Swaps in a nanobody against a KOW domain-containing protein

A tryptophan on a loop was the most distinctive residue of this site, lying beside strands that mixed hydrophobic and acidic side chains. The target was a KOW domain-containing protein, possibly just one domain of it, and the binder was a nanobody. All structures were modelled, and the effects on binding were predicted from them rather than measured.

Target sequence: MKFTTGKYVEVNGTKFYQGERVQVVSKSGQGYVGRIIDIDDNSIHLNVIGISWEIQAFFDTIEYIGRAE

Starting nanobody: QVQLVESVGGLVQPGDSLRLSCAASGPTANKYSYAWFRQVPGKEREFVSHILSERRIKYADSVEGRFTISRDSAKRTVYLQMNTLAPEDTAAYYCAAINWARAGRPPEEAVDSWGQGTLVTVSS

Predicted complex (target, then binder):
């Protein structure tokens, strides 16, 4: 799985932009649905309803990312 | 796994400044975000600050404007600059490695590794 940074992340030809709702699943199997609020060189940052902590999901710990609707 | 070692704290006077450091080691150190917590004896550990990136930093209301968290990735070190210290800041300070996969749990359960804790005493 390959990521590019900036205002979007690209995974296998699919771009995920800041502001989009996504599902992320960690390599340990735990998953969240949240809004991308920032993207940096090694991670995406998510807000998830019901979680008071901002989530920083590191690219190399992500098993799956998909658009949520 | 990540191992965390805090610098030595200290005894200071009200109005003084103190800088804490936390050295992170291990092959997964770059796969965590980092936070500082503190604990007054007999009370629950409380959140102080969390650094995710230079652009994404959070502080507890009680320390905002006085404390600054930063990170030097090259040195694998997290810092807490504590200015304008008051007796209410007296506590054991803990560095913590935050695992995003456990974020749906209480904050202390999202921590994969804690530092040993370092005592900061501000005289009254």
């Amino acid at each position: 799985m390959k990521f590019t940074t900036g205002k979007y992340v690209e995974v296998n030809g699919t771009k995920f932009y800041q502001g989009e709702r996504v599902q992320v699943v960690s390599k340990s199997g735990q998953g969240y649905v949240g809004r991308i609020i920032d993207i940096d060189d090694n991670s995406i940052h998510l807000n998830v309803i019901g979680i008071s902590w901002e989530i920083q999901a590191f690219f190399d710990t992500i098993e799956y990312i998909g658009r949520a609707e | 796994q990540v191992q965390l070692v805090e610098s030595v704290g200290g005894l200071v006077q009200p109005g003084d400044s103190l800088r804490l450091s936390c050295a992170a080691s291990g092959p997964t150190a770059n796969k965590y975000s980092y936070a500082w917590f503190r604990q007054v004896p007999g009370k629950e550990r409380e959140f102080v600050s969390h650094i995710l990136s230079e652009r994404r930093i959070k502080y507890a209301d009680s320390v905002e404007g006085r404390f600054t968290i930063s990170r030097d990735s090259a040195k694998r070190t997290v810092y807490l600059q504590m200015n304008t210290l008051a007796p209410e800041d007296t506590a054991a300070y803990y560095c913590a490695a935050i695992n995003w996969a456990r974020a749906g749990r209480p904050p202390e359960e999202a921590v994969d590794s804690w530092g040993q804790g370092t005592l900061v005493t501000v005289s009254s």

Numbering runs sequentially along each chain, without an antibody scheme. Every swap was in the binder, and each trial was built on and compared with the reference, the best design up to then.

Trial 1 was S53Y/A101M. Binder S53 in CDR2 grazed target D40 and H45, and the backbone of A101 in CDR3 hydrogen-bonded to target Y32. The model said the pair greatly weakened the interface. No reliable pose emerged, perhaps because the larger side chains lacked room, and the starting design remained the reference.

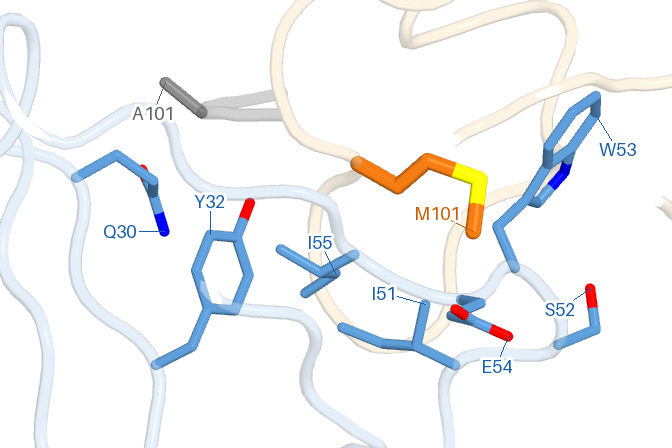
A101M laid onto the reference pose near target Q30, Y32 and I55, with the old side chain gray, the new one orange and target residues blue. Dashes in these pictures mark polar contacts in a single prediction; only those that persist from model to model count as bonds in the text.

Trial 2 made R56Y/G104M. Binder R56 in CDR2 lay against target I37, D38 and H45 and formed a salt bridge with target E54, while the G104 backbone in CDR3 bonded to target Y32. Under these swaps, predicted affinity fell sharply and the placement became uncertain. Tyrosine could not supply the positive charge suited to that acidic patch, though methionine may also have crowded CDR3.

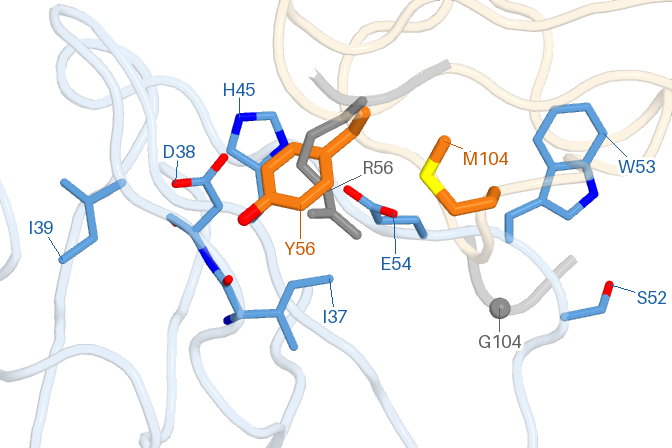
R56Y/G104M laid onto the reference pose near target D38, H45, W53 and E54.

Trial 3 tried S53T/G104P, at the serine skimming target D40 and H45 and the glycine bonded to target Y32. This read as a loss for predicted binding, with no dependable pose. Proline restricts the backbone and has no amide hydrogen to donate, either of which could have disturbed CDR3.

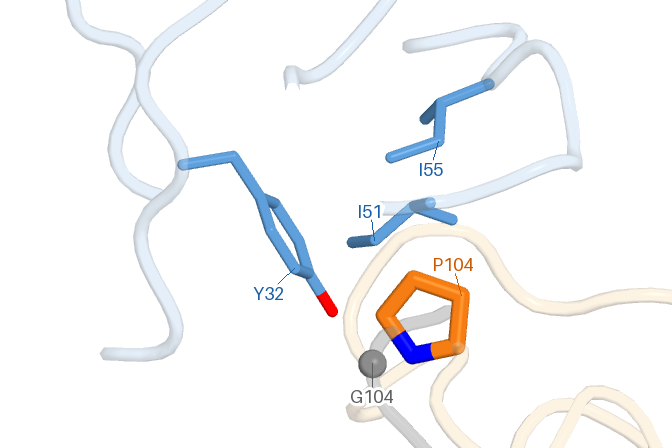
G104P near target Y32, I51 and I55.

Trial 4 combined S53T/E54N in CDR2, where binder S53 lightly touched target D40 and H45 and binder E54 had no lasting contact. The model said the interface strengthened, and this design became the reference. T53 brushed the same residues plus target Q56, N54 stayed clear, and binder L52 lost its backbone hydrogen bond to Q56. These contacts did not explain the gain, although removing a negative charge near an acidic surface may have helped. The result also cast suspicion on the proline in trial 3.

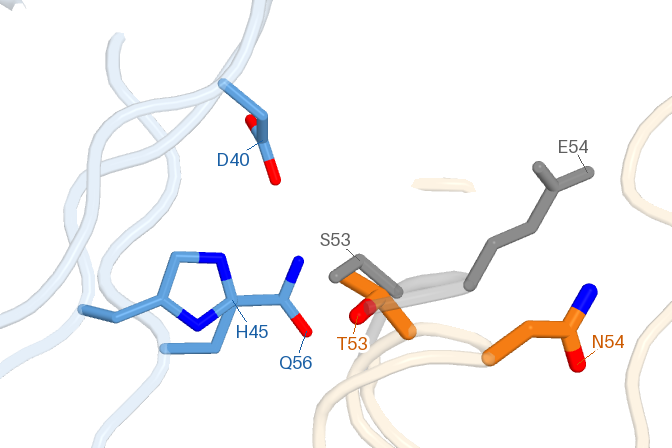
S53T/E54N near target D40, H45 and Q56.

Trial 5, built on S53T/E54N, was K31R/W100G. Binder K31 in CDR1 rested on target D60 and T61. W100 in CDR3 nestled among target V24, S26, Y32, I55, Q56, A57, T61 and I62, hydrogen-bonding to T61. Predicted affinity dropped steeply, and no pose could be trusted. Arginine kept the charge, so the missing indole ring seemed the likelier cause.

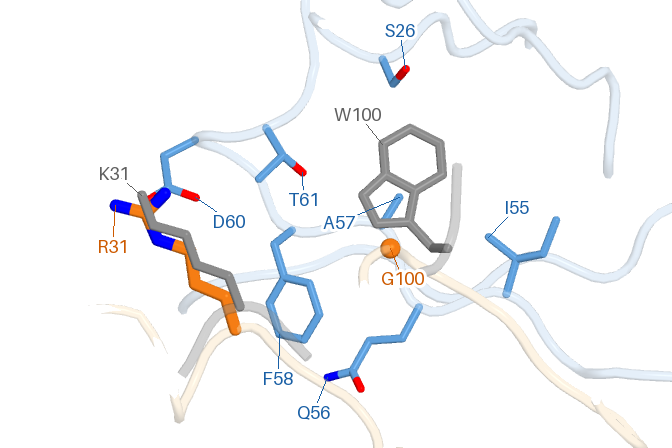
K31R/W100G laid onto the reference pose near target I55, A57, D60 and T61.

Trial 6 paired W100G/P107L, changing that same tryptophan and a CDR3 proline that leaned on target W53. It amounted to a heavy loss for predicted binding, without a settled pose. Glycine would have left the largely hydrophobic pocket empty, and leucine may have loosened the loop.

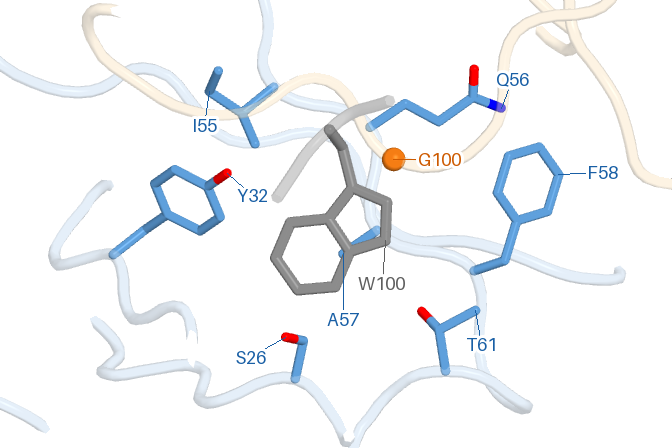
W100G near target S26, Y32, I55 and T61.

Trial 7 introduced Y32W/G104T. The binder's own Y32, in CDR1, just reached target F58, while G104 bonded through its backbone to the target's Y32. The model indicated a much weaker interface and could not place the binder reliably. Branched threonine may have resisted a turn that glycine made easily, or tryptophan may have been too bulky.

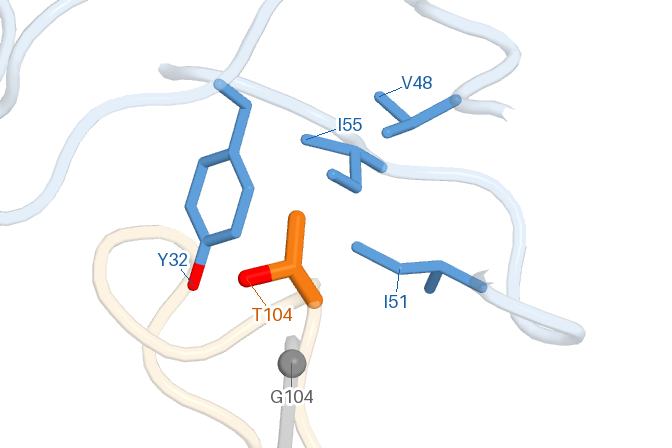
G104T laid onto the reference pose near target Y32, I51 and I55.

Trial 8 was A101S/A103L. Both binder alanines made backbone hydrogen bonds to target Y32, with A101 also touching target Q30 and A103 touching target I51 and I55. With these swaps, computed affinity went far down and the pose was unresolved. Backbone bonds need a close approach, which leucine could have blocked.

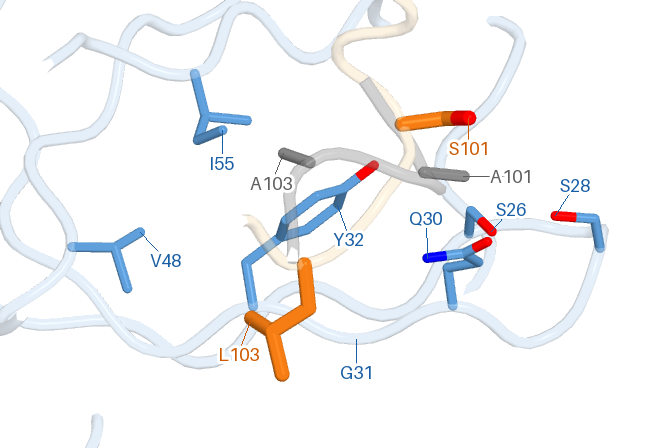
A101S/A103L near target Q30, Y32 and I55.

Trial 9 tested H50Y/R102K. Binder H50 in CDR2 sat against target W53, and R102 in CDR3 grazed target Y32. The pair came out as a large predicted loss, with no credible pose. Both swaps were fairly conservative and the cause was unclear, though tyrosine's longer reach may have crowded W53.

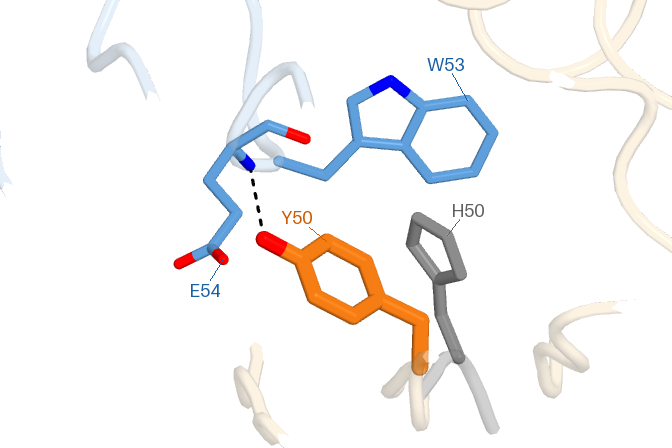
H50Y near target W53 and E54.

Trial 10 made W100D/A101L, replacing the pocket-filling tryptophan and its neighbour beside target Q30 and Y32. According to the model, the interface weakened badly and had no reliable geometry. Aspartate would have put a short, charged side chain among hydrophobic ones, probably at a high cost in lost hydration.

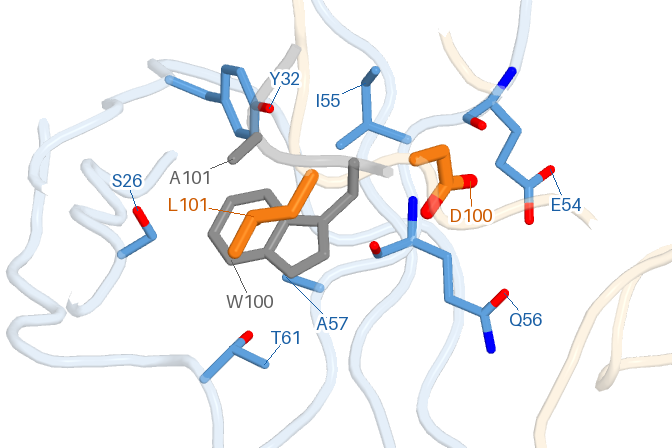
W100D/A101L near target Y32, I55, A57 and T61.

Trial 11 tried K31G/L52M. Binder K31 met target D60 and T61, and L52 in CDR2 lay across target H45, E54 and Q56. Expected affinity fell a long way, leaving the pose in doubt. Glycine removed a positive charge beside D60, and methionine offered little to the polar patch facing it.

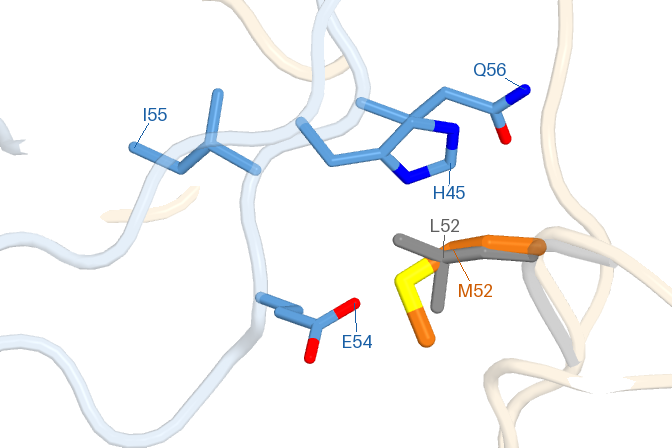
L52M near target H45, E54 and Q56.

Trial 12 combined K31N/W100Q, at the lysine by target D60 and the tryptophan bonded to target T61. This too counted as a major loss for predicted binding, with no firm pose. Glutamine could donate a hydrogen bond but lacked the indole's broad face, and asparagine lacked lysine's charge.

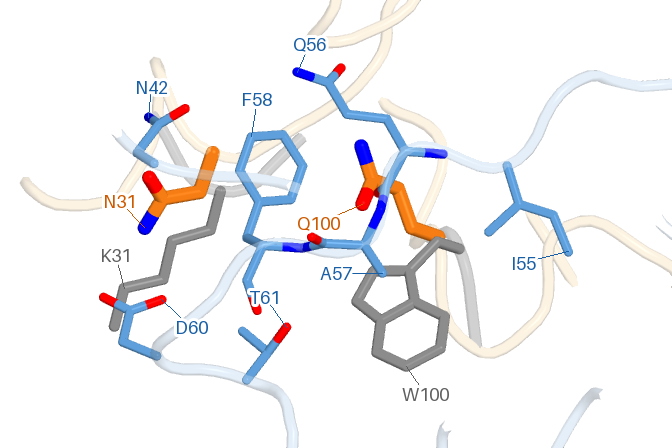
K31N/W100Q laid onto the reference pose near target I55, A57, D60 and T61.

Trial 13 was S33L/L52G. Binder S33 in CDR1 skimmed target Q56 and F58, while L52 covered target H45, E54 and Q56. The model gave a far weaker interface with no trustworthy placement. The pair may have crowded one side of Q56 while leaving a gap on the other.

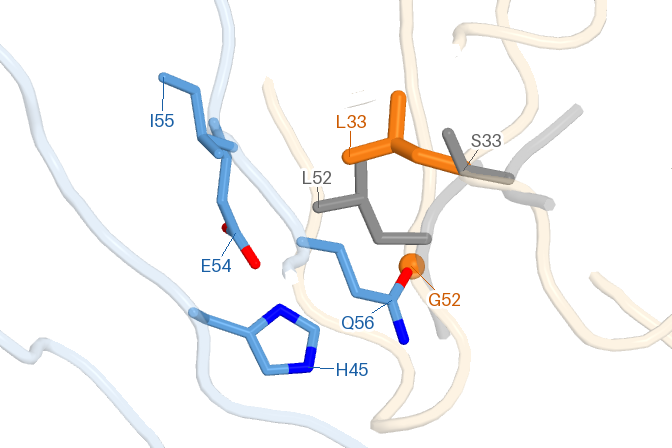
S33L/L52G near target H45, E54 and Q56.

Trial 14 paired A101L/R102N, where binder A101 touched target Q30 and bonded to target Y32, and R102 brushed that tyrosine. Predicted affinity went down sharply, and the pose stayed undefined. As in trials 1 and 10, extra bulk at binder position 101 may have held the backbone away from the target.

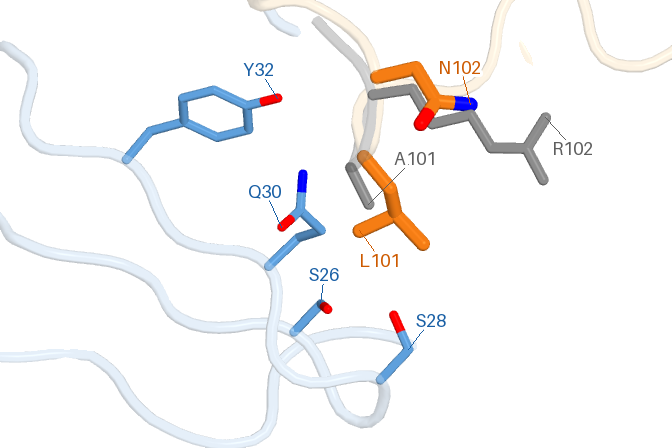
A101L/R102N near target S26, S28, Q30 and Y32.

Trial 15 introduced S33N/P107L, at the serine close to target Q56 and F58 and the proline resting on target W53. On balance it was a large predicted loss, without a convincing pose. Proline rings sit well against aromatic faces, so leucine may have fitted less snugly, though asparagine could share the blame.

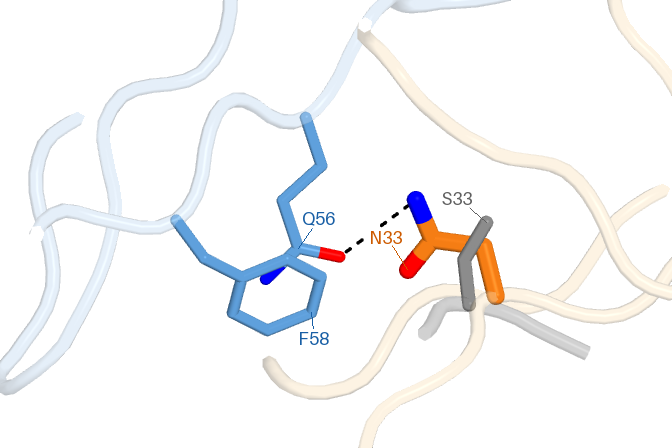
S33N near target Q56 and F58.

Trial 16 tested Y32N/R55Y. Binder Y32 only grazed target F58, and R55 in CDR2 had no persistent contact in this reference. The model said the interface weakened greatly, and found no dependable pose. Such sparse contacts did not account for it, although R55 had formed a salt bridge with target D38 in the starting design, so its charge may have mattered.

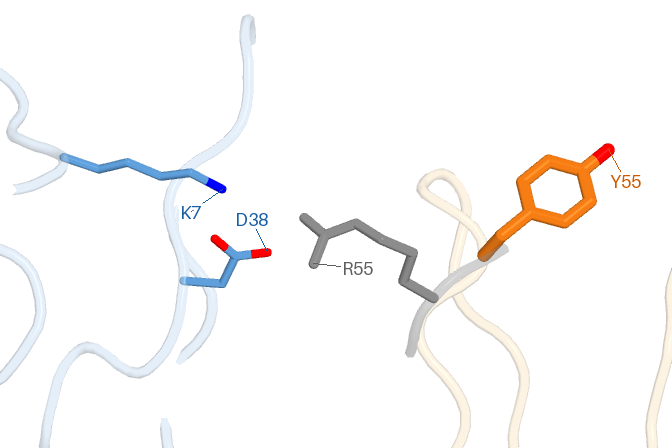
R55Y near target K7 and D38.

Trial 17 made L52Q/P106Y. Binder L52 lay on target H45, E54 and Q56, and P106 in CDR3 had no regular partner. Under this pair, predicted affinity rose greatly, and the design became the reference. Q52 kept the packing and added hydrogen bonds to target H45, E54 and the backbone of Q56, suggesting that an amide suited this polar patch. Y106 only brushed target S52 and W53, but CDR3 gained backbone hydrogen bonds from W100 to target Y32, G104 to target W53, and R105 to target S52. Binder A103 left target I51 and I55, and R56 stopped packing against target E54. Neither swap could be credited alone.

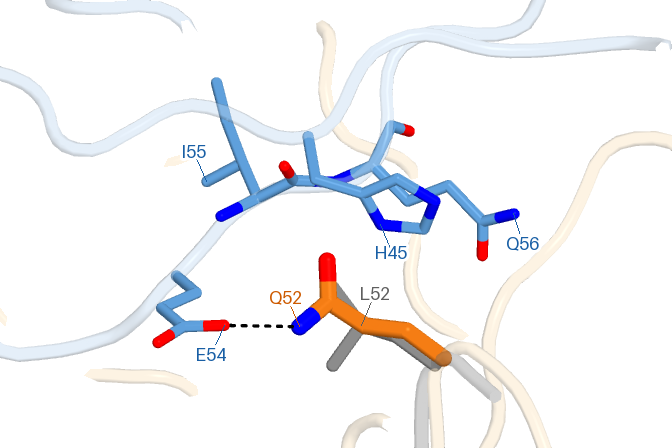
L52Q near target H45, E54, I55 and Q56.

Trial 18, with L52Q/P106Y carried forward, was Q52H/A101F. Binder Q52 hydrogen-bonded to target H45, E54 and Q56, and the A101 backbone to target Y32. The result was a severe loss for predicted binding, with no assured pose. Histidine probably could not reproduce the amide's geometry, and phenylalanine may have crowded the loop.

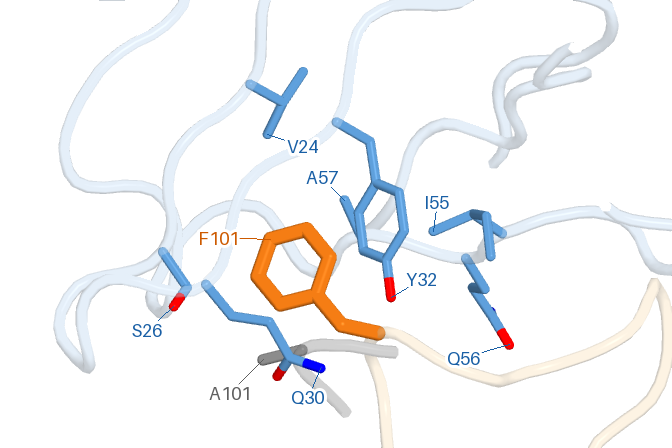
A101F near target S26, Q30, Y32 and I55.

Trial 19 tried G104L/Y106F. The binder G104 backbone now bonded to target W53, and Y106 lightly touched target S52 and W53. The model showed a much weaker interface. L104 kept the bond and F106 the light touches, so the contacts left the drop unexplained. Strain from replacing glycine would fit the other swaps there, but the lost hydroxyl could not be excluded.

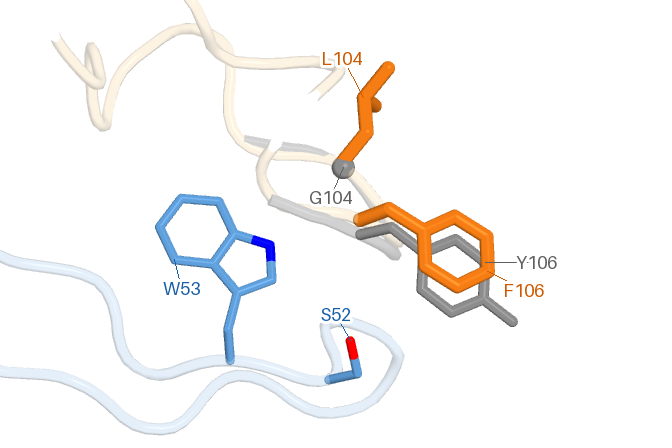
G104L/Y106F near target S52 and W53.

The best design overall came from trial 17 and carried L52Q/S53T/E54N/P106Y. Its modelled interface was confident, and it was predicted to bind far better than the start.

Final nanobody: QVQLVESVGGLVQPGDSLRLSCAASGPTANKYSYAWFRQVPGKEREFVSHIQTNRRIKYADSVEGRFTISRDSAKRTVYLQMNTLAPEDTAAYYCAAINWARAGRYPEEAVDSWGQGTLVTVSS

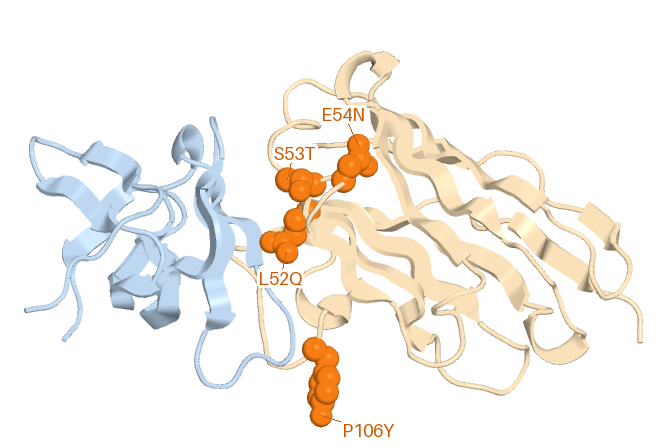
The whole final complex, with the target pale blue, the binder pale orange and side chains that differ from the start as orange spheres.

For this target, the predictions favored a large aromatic at binder position 100, where tryptophan filled the pocket by target Y32, I55 and I62 and bonded to T61. They favored small residues at 101, 103 and 104, letting the CDR3 backbone reach target Y32 and W53, with binder H50, I98, P107 and A110 packed around W53. The polar surface suited glutamine at binder position 52, facing target H45, E54 and Q56, and positive charges on binder K31 for target D60 and on R56 for target D38 and E54. Binder T53, N54 and Y106 were worth keeping, despite little or no contact. The changes to avoid were shrinking W100, adding bulk at the small CDR3 positions and removing those charges, though swaps always came in pairs and each single-position preference remained an inference.